# Fitting a minibinder to a MarR family regulator

The surface this binder covers is built mostly from helices, with nonpolar side chains lying among charged and polar ones. It belongs to a DNA-binding MarR family transcriptional regulator from Actinomycetes, and the binder is a 63-residue miniprotein with two helices.

Target: MERTNVVRELNRATFVLVSEAQRGMAKAFDAPRVGVLRMVADGPLRPSEIGERLDMAPSSVTRHVQALEDAGHVTVEADPFDARTCLVEVTEDGTEELDRLESLGLAAFEQVVADWDADDLVTLTRLLARLTRDWAERGTAARRPARPGKAPRWRFRPREQPAHQPAGQPHEHEGKP

Starting binder: SIIEAMIAFNRVLISLIDWQLDILENSEDADDESTQSQILSLRVFKHFFERMVESLEKELAKQ

Computed backbone of the complex, before any changes:
């Protein structure tokens, strides 16, 4: 099989993998609502902070917070420093719900690979780890980290940090010059 | 182990989601409500998978 065809097949397989993972998660939970619950798991947040972190409209935040409160997964209390707003805080039941969803994810993965040979699982783990590493390195090289001492680059001048952060929030669309 | 396999799986998903987010956020349709809904969904899935990796790594370290 030609190398180009094998790479094309691998590319298609990775797209299918993401699509199937999203489909499986969508069967288990309301993703935006779980996202809100996840944001407050490490400490109380104001609804505006939740919306900012998730890039979610204020009305959507309010709707999901209300549903979580009705389910007993969060509490909503007045912000002691600003009575016009509130703090959303996870409850013990909300923490248990997040743990349940993670356990369901592991159990689902175990079912998918239940009849796999152990050597195949080891090989897959090694190859996925290699792919992830090479992907990150290629993305970093192609993007070029900010040069020490300055704003980037093709524009004749740059400003970032050498970062290993997810690219999900570069406001690097801050114009390039 | 199965935990190691799931960690590797989630890390690949995170990388691919970042790639999809970059495409959608820079598309001509980026401001469309349907596209914004998809972007939101992908960010939530990414965060969920990142936290799953952290939890699995902690579990692996106990062994």
């Amino acid at each position: 099989m030609e190398r180009t065809n094998v790479v094309r097949e691998l590319n298609r397989a990775t797209f299918v993998l993401v699509s199937e993972a999203q489909r499986g998660m969508a069967k288990a939970f309301d993703a935006p609502r779980v996202g809100v619950l996840r944001m407050v798991a490490d400490g109380p947040l104001r609804p505006s902070e939740i919306g900012e972190r998730l890039d979610m409209a204020p009305s959507s935040v309010t709707r999901h917070v209300q549903a979580l409160e009705d389910a007993g997964h969060v509490t909503v209390e007045a912000d002691p420093f600003d009575a016009r707003t509130c703090l959303v805080e996870v409850t013990e039941d909300g923490t248990e719900e997040l743990d349940r969803l993670e356990s369901l994810g592991l159990a689902a993965f175990e079912q998918v690979v239940a009849d796999w040979d152990a050597d195949d699982l080891v090989t897959l783990t090694r190859l996925l780890a290699r792919l992830t590493r090479d992907w990150a390195e290629r993305g970093t090289a192609a993007r070029r980290p900010a040069r020490p001492g300055k704003a980037p680059r093709w524009r004749f001048r740059p400003r970032e940090q050498p970062a290993h952060q997810p690219a999900g929030q570069p406001h690097e669309h801050e114009g390039k010059p | 182990s199965i935990i190691e396999a799931m960690i590797a799986f989630n890390r690949v998903l995170i990388s691919l989601i970042d790639w999809q987010l970059d495409i959608l956020e820079n598309s001509e349709d980026a401001d469309d409500e349907s596209t914004q809904s998809q972007i939101l969904s992908l960010r939530v899935f990414k965060h969920f998978f990142e936290r799953m990796v952290e939890s699995l790594e902690k579990e692996l370290a106990k062994q």

All structures and changes in binding here come from computation, with nothing measured. Each mutant is built on and compared with the template, the best design so far.

## F to L at position 48

Problem: Suppose someone swaps in L for F at position 48. Is that a predicted upgrade for binding?

Solution: No, more of a wash. The binder's F48, on its second helix, rests against the target's M25, L101 and E102. Leucine is smaller but still nonpolar, which may be enough, though the mutant cannot be placed reliably on the target. The template stays.

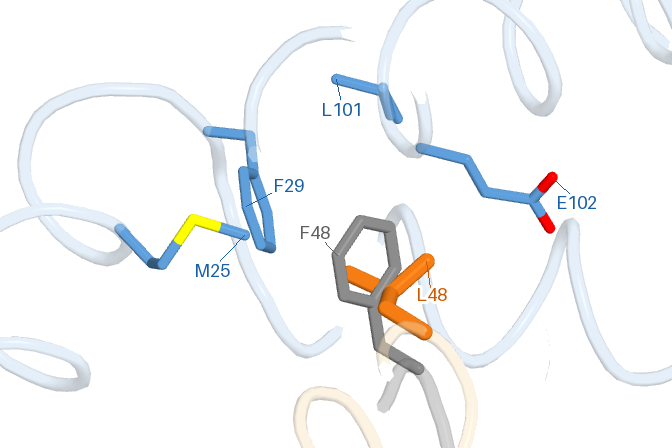
F to L at position 48 near the target's M25, F29, L101 and E102, with the old side chain gray, the new one orange and target residues blue. The close-ups each come from a single predicted structure, whose polar contacts are dashed; some don't hold up in repeat predictions, and the text doesn't count them.

## L to V at position 16

Problem: What does L to V at position 16 do to the modelled strength of the complex?

Solution: Nothing notable, so the template is unchanged. On the binder's first helix, L16 touches the target's T14, V18 and W135. Valine preserves the greasy character, but the modelled complex is too uncertain to show its contacts.

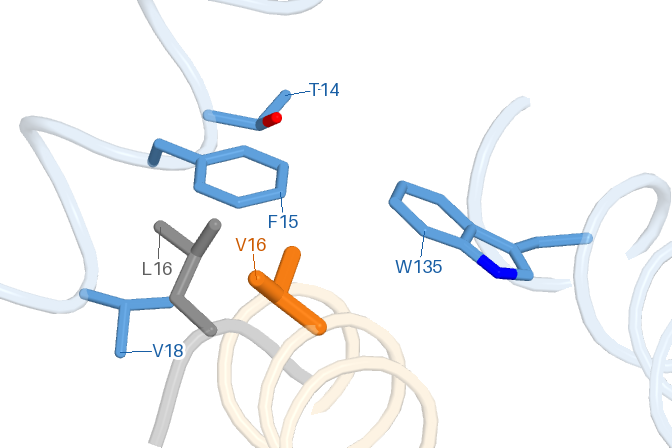
L to V at position 16, with the target's T14, F15, V18 and W135.

## L to I at position 16, H to F at 47, R to K at 51

Problem: Is predicted binding preserved, improved or reduced by these three mutations?

Solution: Preserved, and none is kept. Besides L16, the mutations replace the binder's H47, which meets the target's M39, and R51, which forms a salt bridge to the target's D42 while lying near the like-charged R38. Without a dependable structure, small effects cannot be told from effects that cancel.

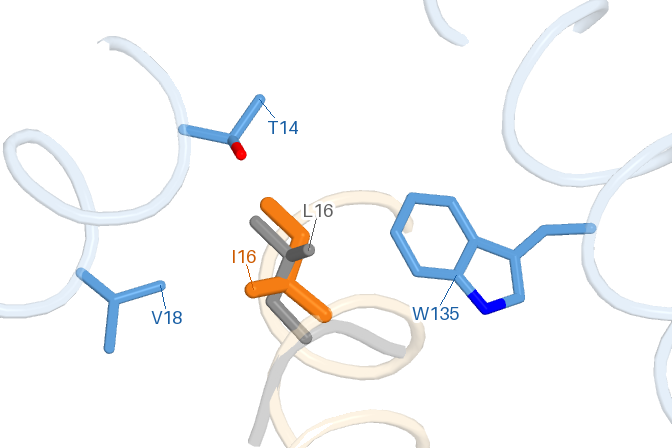
L to I at position 16, with the target's T14, V18 and W135.

## F to D at position 45

Problem: Imagine a binder that differs from the template only by F to D at position 45. How does its predicted affinity compare?

Solution: It is lower, and the mutation is dropped. The binder's F45 lies against the target's Q22, M25 and A31. The new arrangement is uncertain, but aspartate probably loses the ring's packing and brings a charge to a largely nonpolar spot.

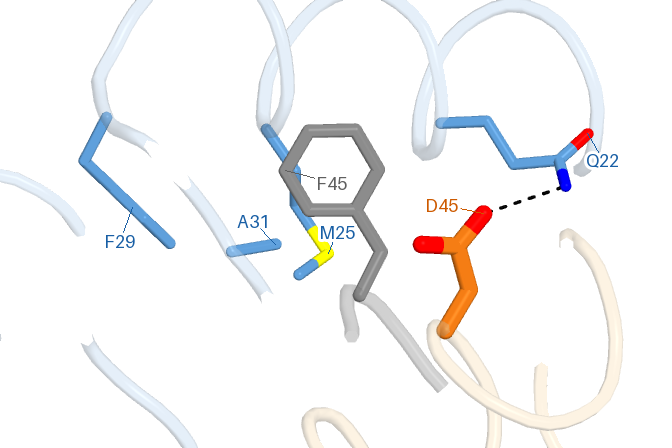
F to D at position 45, with the target's Q22, M25, F29 and A31.

## F to Q at position 48

Problem: If the binder carries F to Q at position 48, is it expected to bind more strongly?

Solution: No, predicted binding weakens, so F48 stays. No trustworthy structure emerges. Since leucine is tolerated here, glutamine's polar amide beside the target's M25 and L101 is a likelier cause than the missing ring.

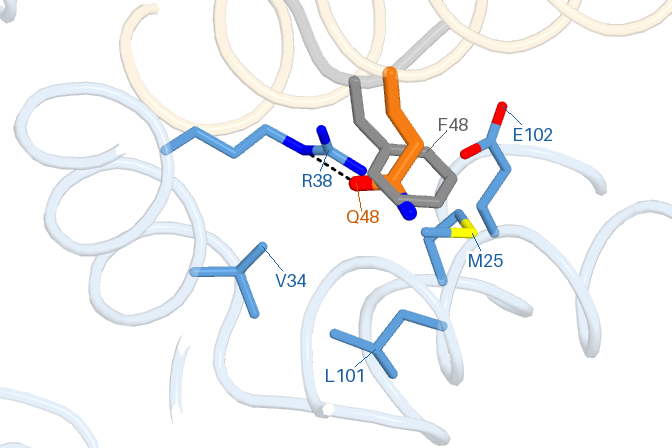
F to Q at position 48, with the target's M25, V34, R38, L101 and E102.

## M to L at position 6, R to L at 43

Problem: Where does this double mutant land in predicted binding relative to the template?

Solution: On par, and the template stands. Binder position 6 keeps the target's F109 and trades L106 for E110. Position 43 gives up its salt bridge to the target's D55 and meets W154 instead. The binder shifts, and its H47 gains a hydrogen bond to the target's R38, so gains may offset losses.

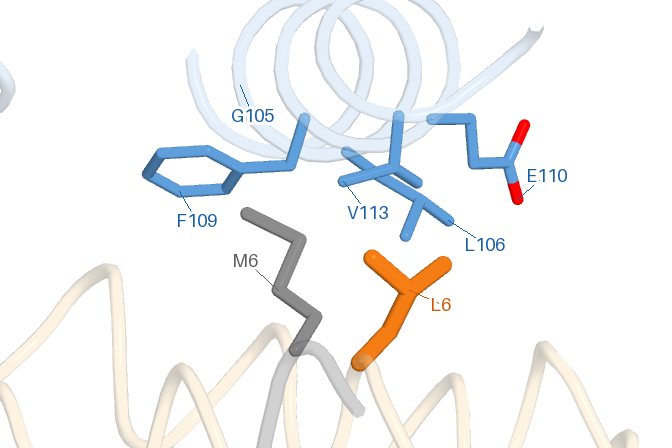
M to L at position 6, with the target's G105, L106, F109, E110 and V113.

## H to W at position 47, R to K at 51

Problem: Suppose we introduce H to W at position 47 and R to K at 51. Does the model see an upgrade?

Solution: Yes, and this mutant becomes the template. Binder position 47 moves from the target's M39 to R38, the kind of side chain a broad aromatic ring often favors. K51 only grazes the target's E102, leaving behind both the D42 salt bridge and the repulsive neighbor R38. Either mutation could be responsible.

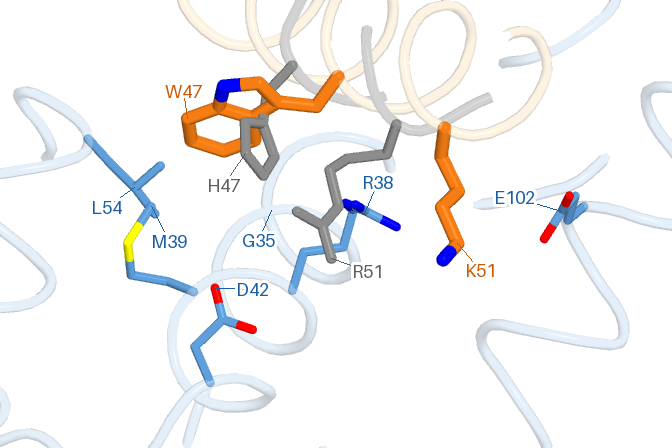
H to W at position 47 and R to K at 51, with the target's G35, R38, M39, D42, L54 and E102.

## F to I at position 9

Problem: What does F to I at position 9 do to the computed strength of the complex?

Solution: It weakens it, so F9 is retained. This binder ring spans the target's L17, F109 and L128. Isoleucine is also nonpolar but may be too small to bridge them, although the mutant's placement is too doubtful to confirm that.

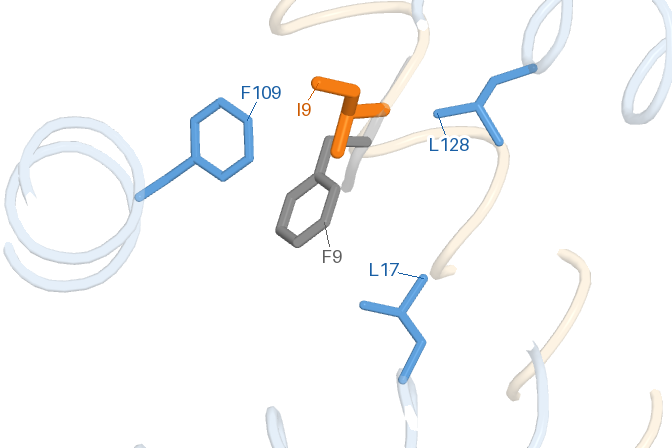
F to I at position 9, with the target's L17, F109 and L128.

## R to S at position 11, L to W at 13, Q to K at 36

Problem: Do these three mutations preserve, improve or reduce predicted binding?

Solution: They reduce it and are discarded. Binder position 11 loses a faint touch on the target's T132, W13 reaches beyond L17 to V18 and A21, and K36 forms a salt bridge with D55. But the binder moves: its M6 leaves the target's F109 and E110, and its A8 leaves T125. Bulky W13 may be displacing the helix, though it is not tested alone.

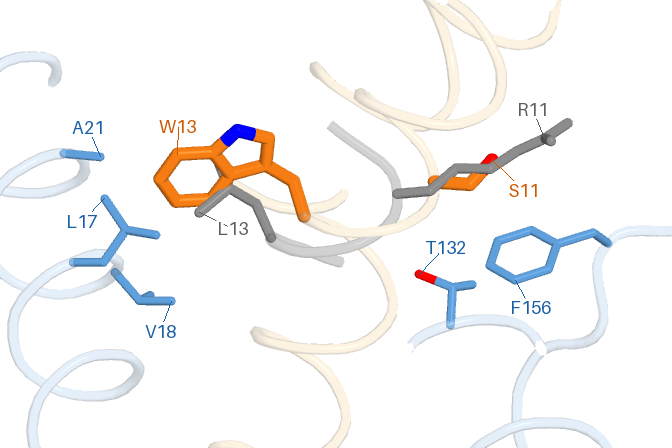
L to W at position 13 and R to S at 11, with the target's L17, V18, A21, T132 and F156.

## F to L at position 48

Problem: Picture the current template with only F to L at position 48. How does predicted affinity compare?

Solution: It is higher, giving a new template. The binder's L48 keeps the target's M25, L101 and E102 and exchanges G105 for F29. As the binder resettles, its A5 reaches the target's F109 and its M52 regains E102. The same mutation is neutral in the starting design, so its value seems to depend on nearby W47 and K51.

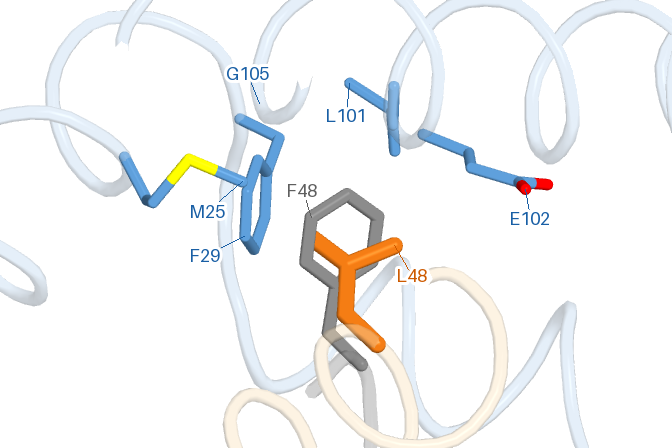
F to L at position 48, with the target's M25, F29, L101, E102 and G105.

## V to L at position 12

Problem: With V to L at position 12, does predicted binding get stronger?

Solution: Yes, and L12 joins the template. Where valine touches the target's L128, leucine reaches L131 and T132, with a backbone hydrogen bond to T132. The longer side chain probably fills this space better. The binder also shifts, bringing its F45 to the target's A31 and its F49 to M25.

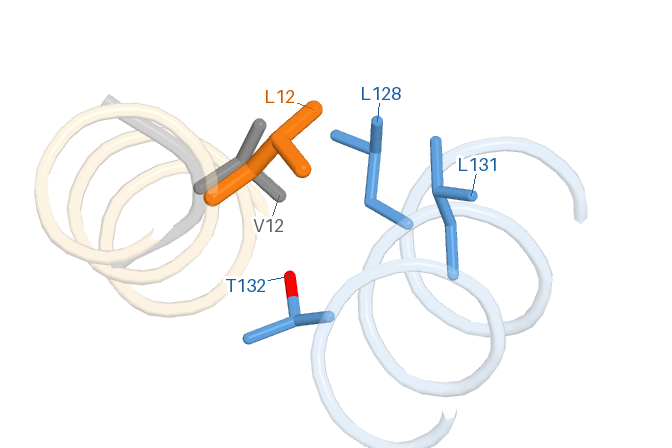
V to L at position 12, with the target's L128, L131 and T132.

## S to N at position 1, A to L at 5, V to F at 44

Problem: Where do the predictions put this triple mutant relative to the template?

Solution: Far below it, and it is set aside. The binder's N1 loses a slight contact with the target's T125. L5 meets the target's F109, L124 and T125 but lacks alanine's backbone hydrogen bond to T125. F44 spreads over the target's A31, P32, G35 and L54, where valine meets A31 and V34. The binder's L40 comes away from the target's P32 and L54, suggesting that added bulk disturbs the fit, though no single mutation can be blamed.

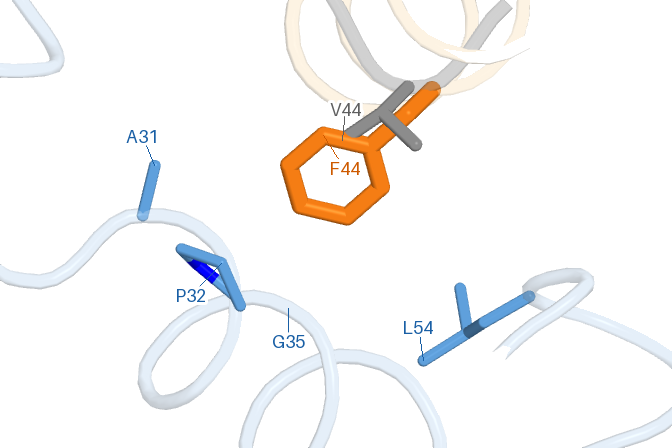
V to F at position 44, with the old binder overlaid on the new pose and the target's A31, P32, G35 and L54.

## I to T at position 17, S to H at 41

Problem: Suppose we swap in I to T at position 17 and S to H at 41. Is that a predicted upgrade?

Solution: Yes, and both carry forward. The binder's I17 merely brushes the target's Q22, whereas threonine's hydroxyl can pair with that amide and a hydrogen bond appears. H41 settles onto the target's A31 and P32, which serine hardly reaches. Both changes plausibly contribute.

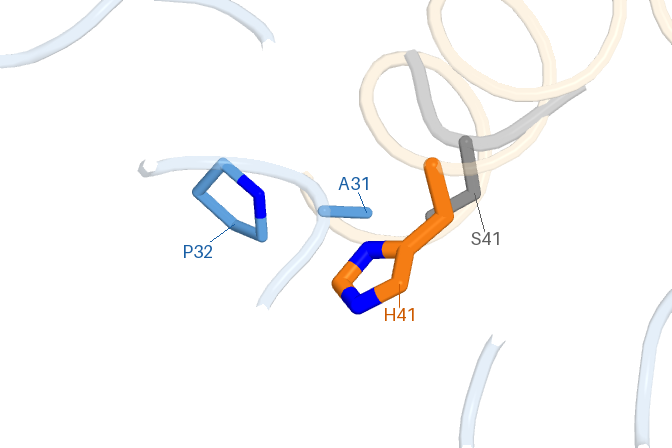
S to H at position 41, with the target's A31 and P32.

## V to A at position 44, W to F at 47, E to K at 59

Problem: What do these three mutations do to the modelled strength of the complex?

Solution: They strengthen it, and the template takes all three. Binder position 44 keeps the target's A31 and trades V34 for P32. Position 47 keeps the target's R38 and trades L98 for G35, M39 and L54. K59 lightly touches the target's E102 and L106, where glutamate has no lasting contact. The smaller side chains may let the second helix seat better, but the credit cannot be divided.

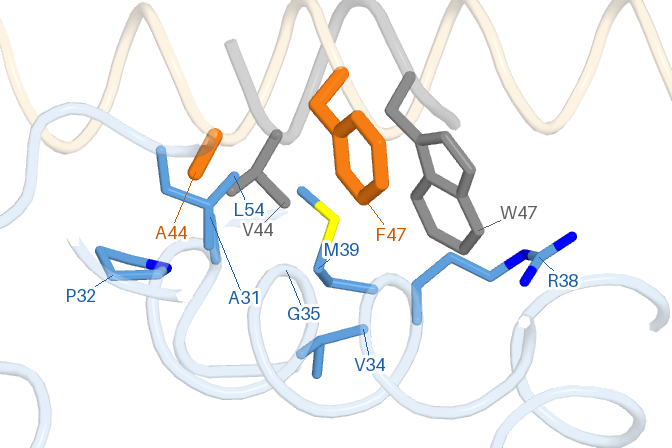
W to F at position 47 and V to A at 44, with the target's A31, P32, V34, G35, R38, M39 and L54.

## L to V at position 16

Problem: In this template, is predicted binding preserved, improved or reduced by L to V at position 16?

Solution: Preserved, so L16 remains. Valine holds the target's V18 and W135 and swaps T14 for F15, while the binder's L12 picks up T14. This position seems relaxed about which aliphatic side chain it carries.

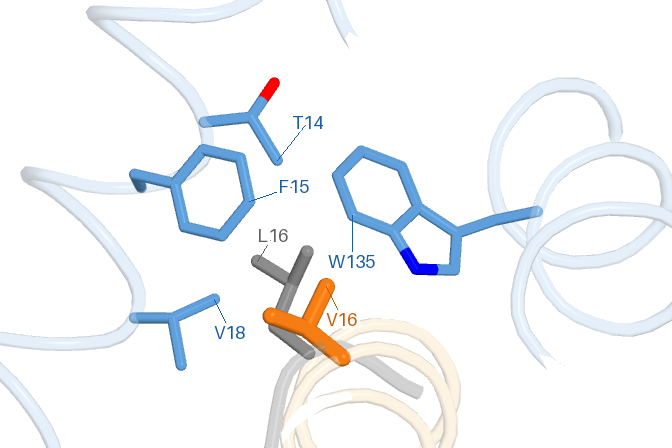
L to V at position 16, with the target's T14, F15, V18 and W135.

## L to W at position 42

Problem: Imagine the template changed only by L to W at position 42. How does expected affinity compare?

Solution: It is lower, and the mutation is not kept. Leucine skims the target's Q22, while tryptophan presses on V18 and Q22. The binder shifts, its T17 and Q20 lose their hydrogen bonds to the target's Q22, and its L48 leaves M25. The large ring apparently costs more than it adds.

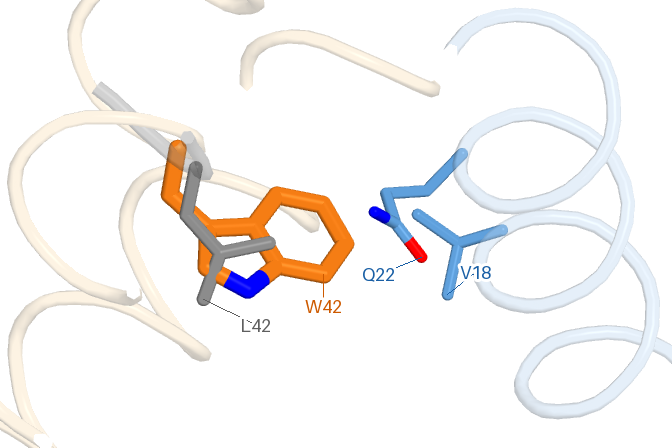
L to W at position 42, with the target's V18 and Q22.

## A to V at position 5, S to P at 15, I to M at 39

Problem: If the binder carries these three mutations, does predicted binding get stronger?

Solution: Yes, and they enter the template. Binder position 5 adds the target's L121 to F109. P15 rests on the target's W135, which serine only grazes, while position 39 stays out of steady contact. The binder's R43 exchanges its salt bridge with the target's D55 for a hydrogen bond to the L54 backbone. Added nonpolar contact may explain the gain, though no mutation is isolated.

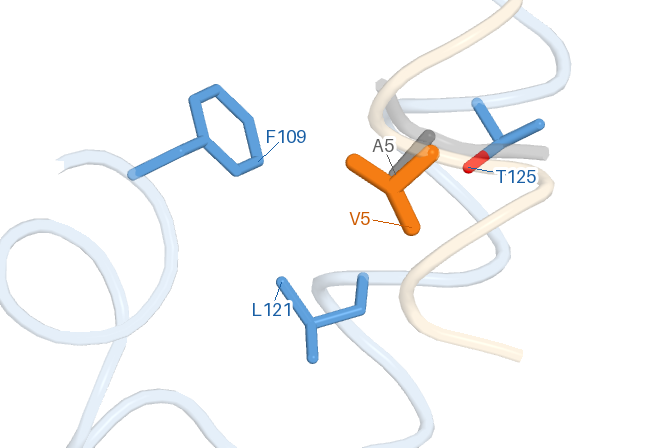
A to V at position 5, with the target's F109, L121 and T125.

## The resulting design

That last mutant is the best overall. It is predicted to bind far better than the starting design, with a confidently modelled interface.

Final binder: SIIEVMIAFNRLLIPLTDWQLDILENSEDADDESTQSQMLHLRAFKFLFEKMVESLEKKLAKQ

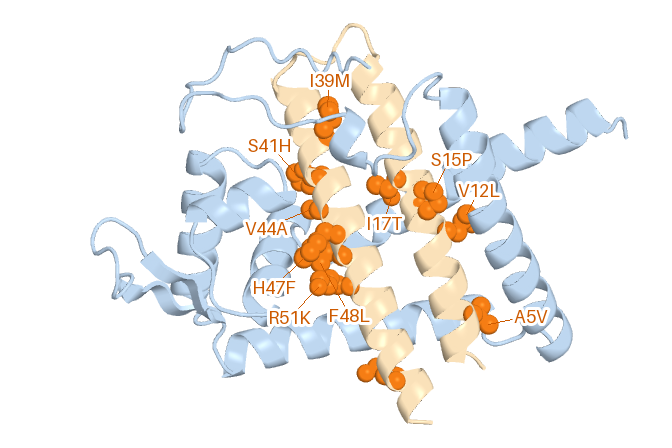
The final complex, with the target pale blue, the binder pale orange and side chains that differ from the start as orange spheres.

## What this target wants

On the binder's first helix, the predictions favor a nonpolar face: aromatic F9 against the target's L17 and F109, leucine at 12 against L131 and T132, and leucine or valine at 16 against V18 and W135. The binder's I2, V5 and M6 also gather around the target's F109. Polar T17 and Q20 on the binder supply hydrogen bonds to the target's Q22.

On the second helix, they favor nonpolar F45 and L48 against the target's M25, and an aromatic at 47 beside its R38. The best design also puts small A44 and the H41 ring against the target's P32, although these arrive alongside other mutations.

The predictions argue against a negative charge at binder position 45, a polar amide at 48, a smaller side chain at 9 and tryptophan at 42. Large residues at 5, 13 and 44 are suspect too, though only tested in combination. New contacts tend to be favored when the rest of the interface stays seated.